# A minibinder on the helical face of a plasmid stabilization protein

The starting design was a 93-residue minibinder, set against the helices of its target, a plasmid stabilization protein from Flavobacteriaceae. Every structure and every effect on binding described here was computed, not measured.

Target sequence: MVREIIWTNNAEADLNFCFSEFLEHCESLDVTKRIFIEIYNSVSILATNAEIYKLDLLKKNNKGNIRFFEKHSYRISYLIDTKFVYILRIRPSRKEPLEF

Starting design: ETYKVRVKLFDKDGNEVEVSEDALNKVNKDSVLQSLVGEPDGEVITSGEMEVEKDGKTYRVTMQVLDSDGNVVEISKKLFYRLIFLLEIALNQ

The two are predicted to dock like this:
């Protein structure tokens, strides 16, 4: 099964916000651009392999359709639908107990 | 005040390549562009040049920001870098 990848407005805003935050800290455009292009491209595998990653158990109404993975210490969550995979949110990974 | 980007894309041979209207619209809709052009922070530039990739090929891009009268405005390097990142993403959709 092949699904179309849909970037939600929130995910696009998250990506750009994270880019700007990382760039301010890193101060290297080349490093920042490489990292975030790799994050952007990391979702392509979901078109054919959407069920390879873990369920996002922190979502209140998760019916097994919301999953996440991590790339470059950012968590990417997505929603699996019949024909689509929606990229939902992007945020820095955390090790706080409340998120486990 | 409404701001727009002017983008020129050149292939490896120096020939100008058309930028799709969809890609330009995505960059022009950036909320940071419309809110931060008038408040530059740090180093400022009027024009910038960077390399971007499209479909596995490298292109040279120049970018300027224009006001509603068509005048080139100074922008921060941070805004310029963000706009280049947005453009590269849009070019590969």
């Amino acid at each position: 099964m092949v699904r179309e990848i849909i970037w939600t407005n929130n995910a696009e805003a998250d990506l750009n916000f994270c880019f700007s935050e990382f760039l301010e800290h890193c101060e290297s455009l080349d490093v920042t651009k490489r990292i975030f292009i790799e994050i952007y491209n990391s979702v392509s595998i979901l078109a054919t392999n959407a069920e390879i990653y873990k369920l996002d158990l922190l979502k209140k109404n998760n019916k097994g359709n919301i999953r996440f993975f991590e790339k470059h210490s950012y968590r990417i969550s997505y929603l699996i639908d019949t024909k689509f995979v929606y990229i939902l949110r992007i945020r820095p990974s955390r090790k706080e107990p409340l998120e486990f | 005040e409404t701001y727009k980007v002017r983008v020129k894309l050149f292939d490896k041979d120096g020939n100008e390549v058309e930028v799709s209207e969809d890609a330009l619209n995505k960059v022009n809709k950036d909320s940071v562009l419309q809110s931060l052009v008038g408040e530059p922070d740090g180093e400022v530039i009027t024009s910038g040049e960077m390399e971007v990739e499209k479909d596995g090929k490298t292109y040279r891009v120049t970018m300027q920001v224009l006001d509603s009268d068509g005048n080139v405005v100074e922008i921060s390097k941070k805004l310029f870098y963000r706009l280049i990142f947005l453009l590269e993403i849009a070019l590969n959709q």

The binder's third helix made most of the contact. At its middle, F85 sat among target L15, F19, F36 and I37. Nearby, Y81 lay against target L23 and L29, and I89 against target Y40. R82 hydrogen-bonded to target S20 and to the backbone of target N16, a residue that binder L86 also touched, while E88 formed a salt bridge with target K33.

Around the edges, binder K26 paired with target E12, and Q93 hydrogen-bonded to target Y40. From the binder's second strand, M50 reached target L29 and the backbone of E51 bonded to target K33. Each step made one or two replacements in the best binder so far, the incumbent, and was judged against it.

## The middle of the third helix

The first step was L86T, at a leucine that rested against target N16. Predicted binding was essentially unchanged, and the starting design stayed. Threonine only grazed N16, and binder R82 lost its bond to that residue's backbone, so neither contact seemed to count for much.

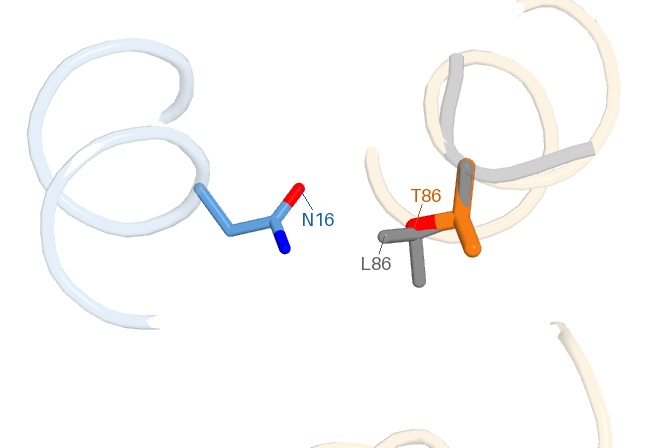
L86T beside target N16, with the old side chain in gray, the new one in orange and the target's residues in blue. These views use one predicted model apiece and draw its polar contacts as dashes; the text follows the consensus of the predictions, so the two can differ.

Next, F85W enlarged the ring seated among target L15, F19, F36 and I37. Predicted affinity was lower. The tryptophan variant could not be placed reliably, so one can only suppose that this hydrophobic pocket had too little room for a double ring.

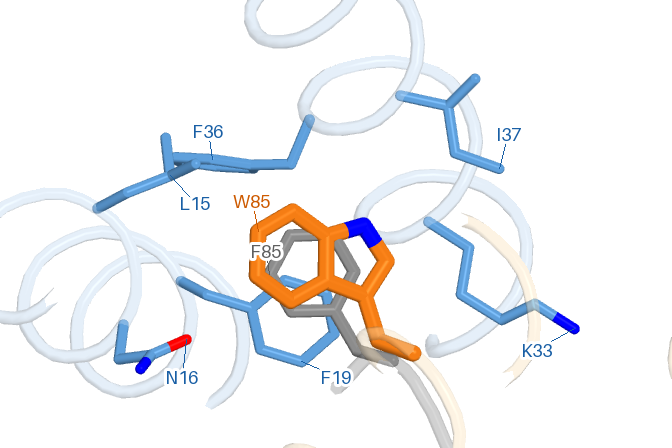
F85W with target L15, F19, F36 and I37.

## Around the second helix

D30S changed a loop aspartate that had no lasting contact with the target. Predicted affinity was much higher, and this variant became the incumbent. Serine made no lasting contact either, but binder V32 now met target N16. Binder R82 settled against target S20 and bonded to N16 through its own backbone, giving up its bond to the target's. Removing a negative charge may have eased the approach toward target E12, though no direct contact explained the gain.

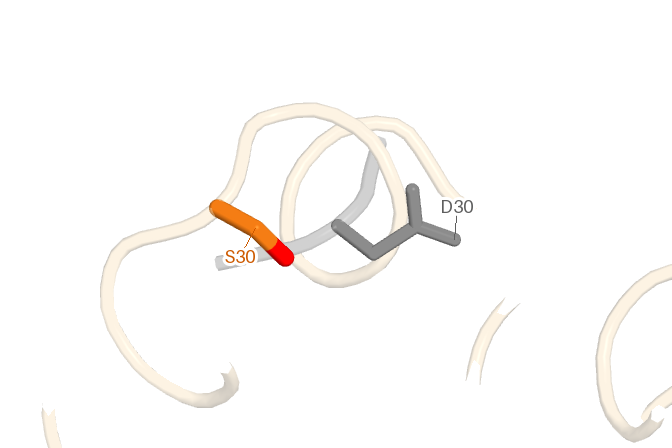
D30S in its binder loop, with no target residue near enough to draw.

V32I/I84V lengthened the second-helix valine touching target N16 and shortened a third-helix residue that stayed clear of the target. The pair outperformed the incumbent in silico and was carried forward. I32 still lay against N16, V84 remained out of contact, and binder M50 gained a contact with target K33. The credit could not be divided between the replacements.

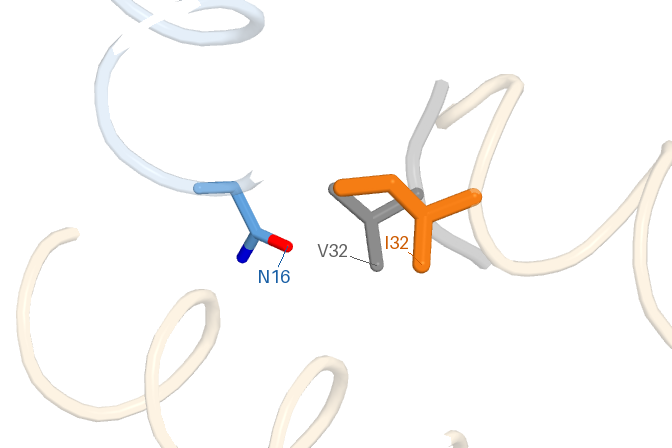
V32I beside target N16.

## The target-facing side of the third helix

R82E/E88Q altered two charges: the arginine that engaged target N16 and S20, and the glutamate that paired with target K33 and leaned on I37. The result was a large predicted loss. E82 hydrogen-bonded to S20 but let go of N16, and Q88 kept I37 without the salt bridge. Either missing polar contact might have been responsible.

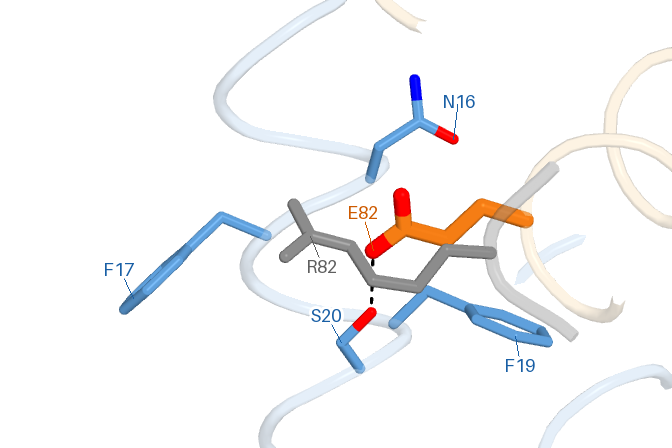
R82E with target N16, F17, F19 and S20.

F85L put a leucine where the ring had been touching target L15, N16, F19, F36 and I37. Predicted binding was sharply reduced. Leucine reached only F19 and I37, and the salt bridge from binder K26 to target E12 disappeared. Taken with the tryptophan result, this suggested a pocket matched to the size and flat shape of phenylalanine.

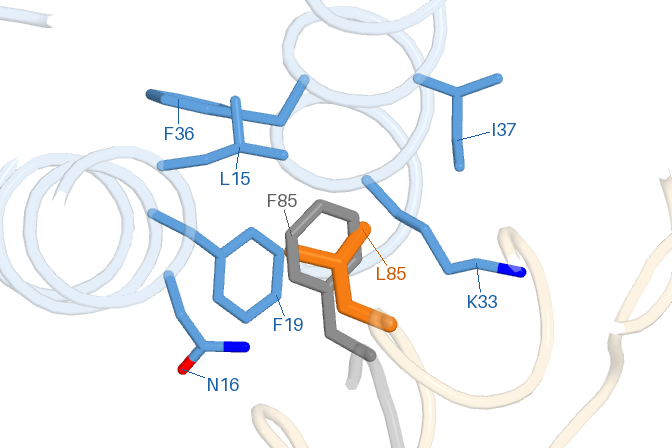
F85L among target L15, N16, F19, F36 and I37.

S35K/R82Y combined a second-helix position that had no steady partner with another replacement of the arginine at target N16 and S20. Predicted binding improved, and both entered the incumbent. Y82 lay across target L15, N16 and F19, while K35 just brushed target N9. Binder S31 now hydrogen-bonded to target E12 and binder I32 rested against it, although K26 lost its salt bridge there. The ring plausibly extended the hydrophobic patch around binder F85, but this step did not isolate its effect.

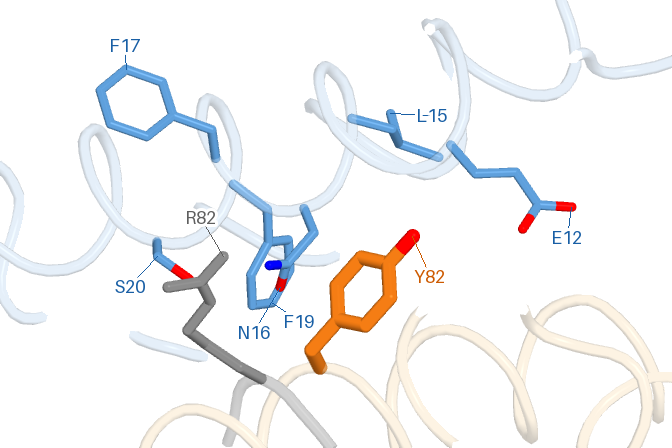
R82Y with target E12, L15, N16, F19 and S20.

Y82F then took the hydroxyl off the ring covering target L15, N16 and F19. The two designs were about level by the score, and tyrosine stayed. Phenylalanine kept the same partners, which implied that the ring mattered and the hydroxyl added little.

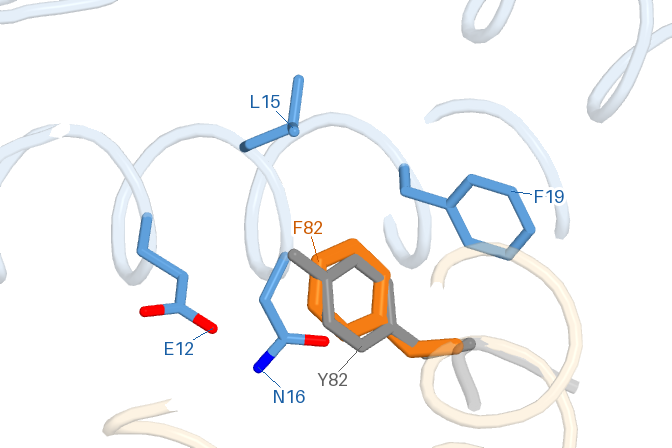
Y82F with target E12, L15, N16 and F19.

## The patch around target E12 and N16

In S31D/I32T, the old serine had bonded to target E12 through both backbone and side chain, and the old isoleucine had covered target E12, A13 and N16. This variant was far inferior by the score. D31 put a negative charge beside E12, and T32 scarcely reached N16. Repulsion and poorer packing probably acted together.

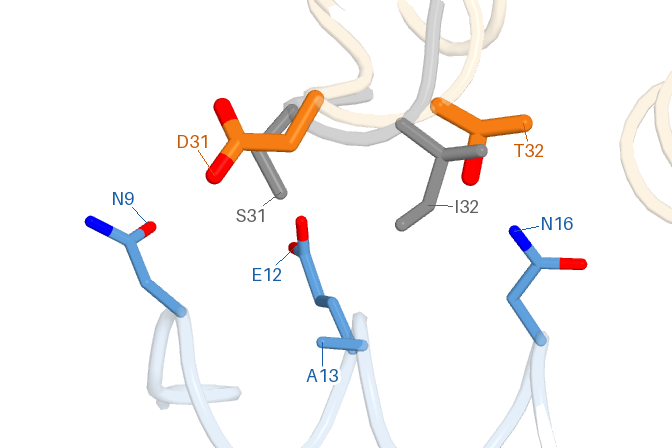
S31D/I32T with target N9, E12, A13 and N16.

Y82Q exchanged the ring on target L15, N16 and F19 for a flexible amide. Predicted affinity was much lower. Glutamine bonded to the backbone of N16 and touched target S20, but it left L15 and F19, and binder S31 and I32 lost hold of target E12. A new hydrogen bond apparently could not make up for the ring's broad surface.

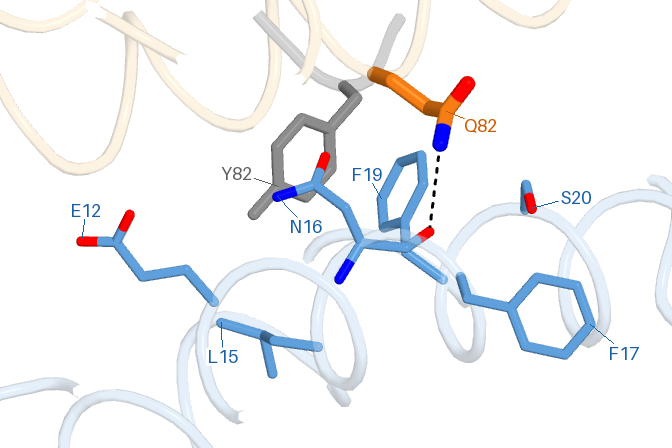
Y82Q with target L15, N16, F19 and S20.

S31H/Y82I replaced both the serine bonded to target E12 and the tyrosine on target L15, N16 and F19. It underperformed by a wide margin in silico. H31 found no stable partner, and I82 kept N16 and F19 but missed L15. Either change could have been costly, and new peripheral contacts, such as binder K78 against target S20, did not compensate.

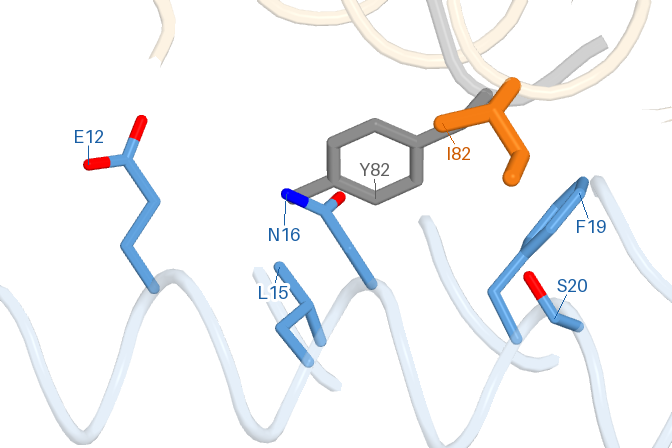
Y82I with target L15, N16 and F19.

I32L/K35R made two conservative replacements, at the isoleucine over target E12, A13 and N16 and the lysine skimming target N9. A large predicted loss followed. Yet both new residues kept the old partners, and binder S30 even gained a hydrogen bond to E12. The contacts did not account for this result.

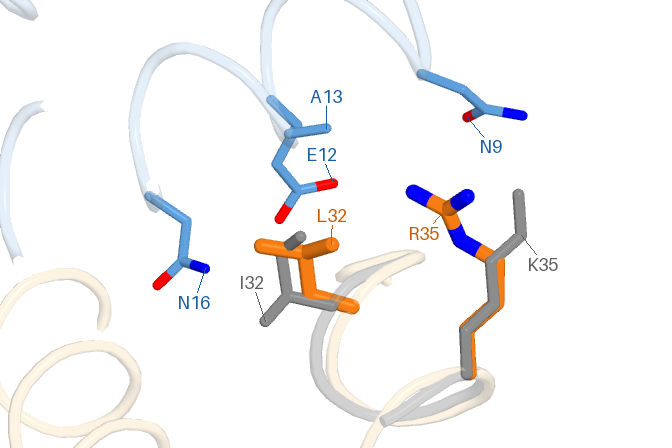
I32L/K35R with target N9, E12, A13 and N16.

With Y82V, a short, branched side chain took the place of the ring against target L15, N16 and F19. Predicted binding was greatly reduced, and no dependable bound arrangement emerged. Valine was presumably too small to span that surface, and it also tends to suit helices poorly.

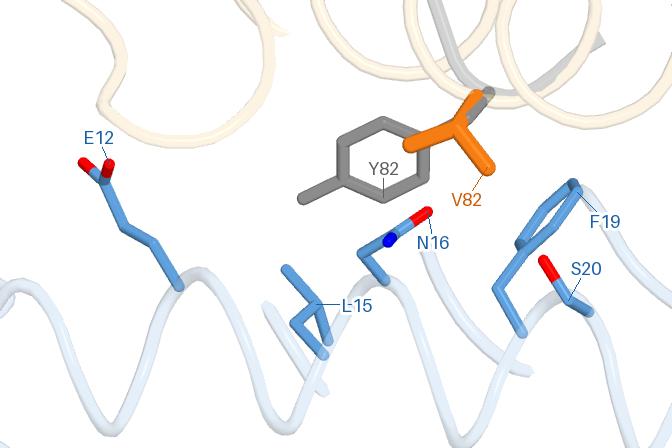
Y82V with target E12, L15, N16, F19 and S20.

S31D was then made alone, at the serine that hydrogen-bonded to target E12. Predicted affinity was lower. Aspartate again sat close to the glutamate, making repulsion the likely cause. The loss was smaller than with S31D/I32T, which suggested that threonine had carried a cost of its own in that pair.

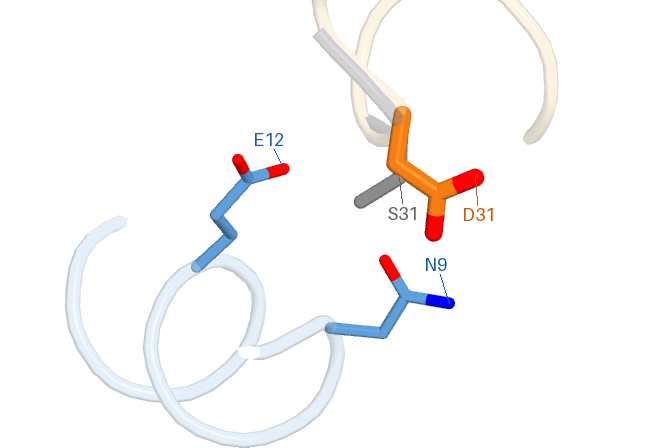
S31D beside target N9 and E12.

I32V/Y82A trimmed two side chains that shared target N16, the isoleucine also touching target E12 and A13, the tyrosine target L15 and F19. By the score, the variant was far inferior. Its position on the target was too uncertain for contacts to be read. Given the other results at binder position 82, removal of the ring was the likelier cause.

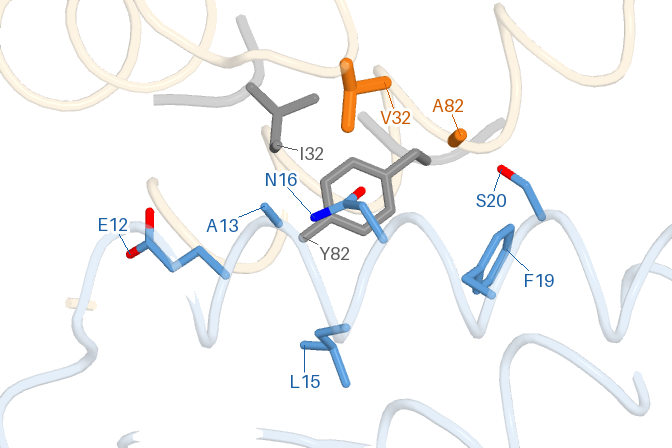
I32V/Y82A with target E12, A13, L15, N16 and F19.

## The second strand and the rim

M50V/Q93I changed the strand methionine lying against target L29 and the terminal glutamine, by then only in glancing contact with target Y40. Predicted binding was about unchanged, and neither replacement was kept. V50 still met L29, while I93 had no persistent contact. These edge positions appeared tolerant.

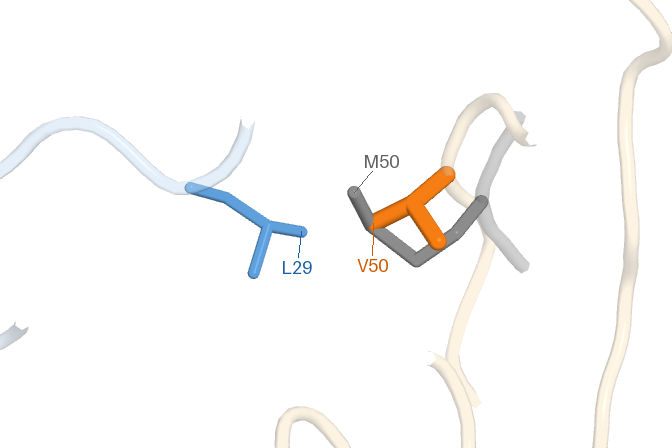
M50V beside target L29.

I32V/M50A shortened the isoleucine on target E12, A13 and N16 along with the methionine on target L29. This brought a predicted gain, and the pair joined the incumbent. V32 retained E12 and N16, and A50 hardly reached L29. The thinner contacts offered no clear reason for the gain, and neither replacement was made alone.

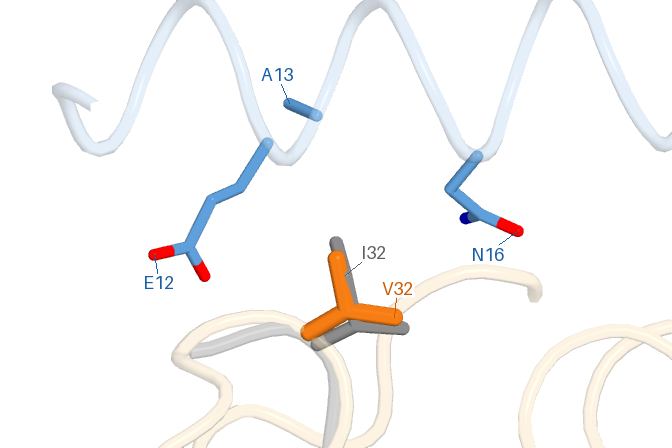
I32V with target E12, A13 and N16.

## The flanks of the aromatic patch

Y82M/E88F replaced the ring on target L15, N16 and F19 and the glutamate that lay against target K33 and I37, salt-bridged to the lysine. Predicted affinity was far lower. The binder shifted on the target, with M82 against target S20 and F88 against target I37 and Y40. Binder S31 and V32 parted from target E12, which paired with binder K26 again. Losing the ring at 82, the salt bridge at 88 or both may have unseated the helix.

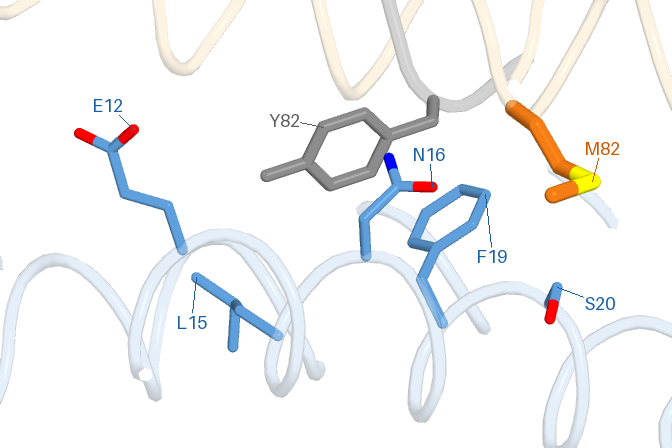
Y82M with target L15, N16, F19 and S20.

K29Q/L36M involved two binder residues, in the first helix and a loop, that made no sustained contact with the target. There was no appreciable predicted gain or loss, so the incumbent stood. Q29 stayed out of contact and M36 only brushed target N16, probably too lightly to matter.

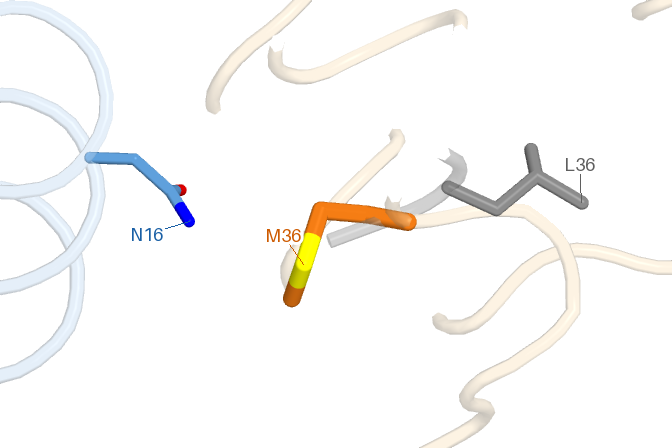
L36M beside target N16.

## The interface as a whole

The best design overall was the one produced by I32V/M50A. It differed from the start by D30S/S35K/M50A/R82Y/I84V, position 32 having returned to valine. Its predicted affinity was much higher than the starting design's, and its interface was modelled with confidence.

Final design: ETYKVRVKLFDKDGNEVEVSEDALNKVNKSSVLQKLVGEPDGEVITSGEAEVEKDGKTYRVTMQVLDSDGNVVEISKKLFYYLVFLLEIALNQ

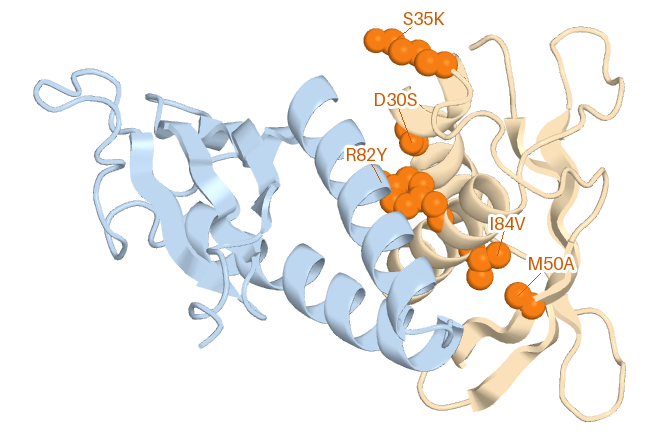
The whole final complex, with the target in pale blue, the binder in pale orange and the side chains that differ from the start as orange spheres.

Above all, the predictions favored two aromatic rings on the binder's third helix: phenylalanine at 85, in the pocket of target L15, F19, F36 and I37, and tyrosine or phenylalanine at 82, across target L15, N16 and F19. On the second helix, they favored a small hydrogen-bond donor, serine, at 31 facing target E12, with valine or isoleucine at 32. Serine was strongly preferred to aspartate at 30, despite lacking a steady contact in the best design.

Around that core, the best design kept binder E88 paired with target K33 and had binder K78 paired with target E24. Binder Y81 covered target L23 and L29, I89 covered target I37 and Y40, and the backbone of E51 bonded to target K33. None of these was varied alone, so their individual worth remained uncertain. Binder positions 29, 36, 50, 86 and 93 tolerated the replacements tried.

The predictions argued against leucine or tryptophan at 85, a non-aromatic side chain at 82, and a negative charge at 31 beside target E12. With less certainty, since the evidence came from paired replacements, they also argued against histidine at 31, threonine or leucine at 32, arginine at 35 and giving up the acid at 88.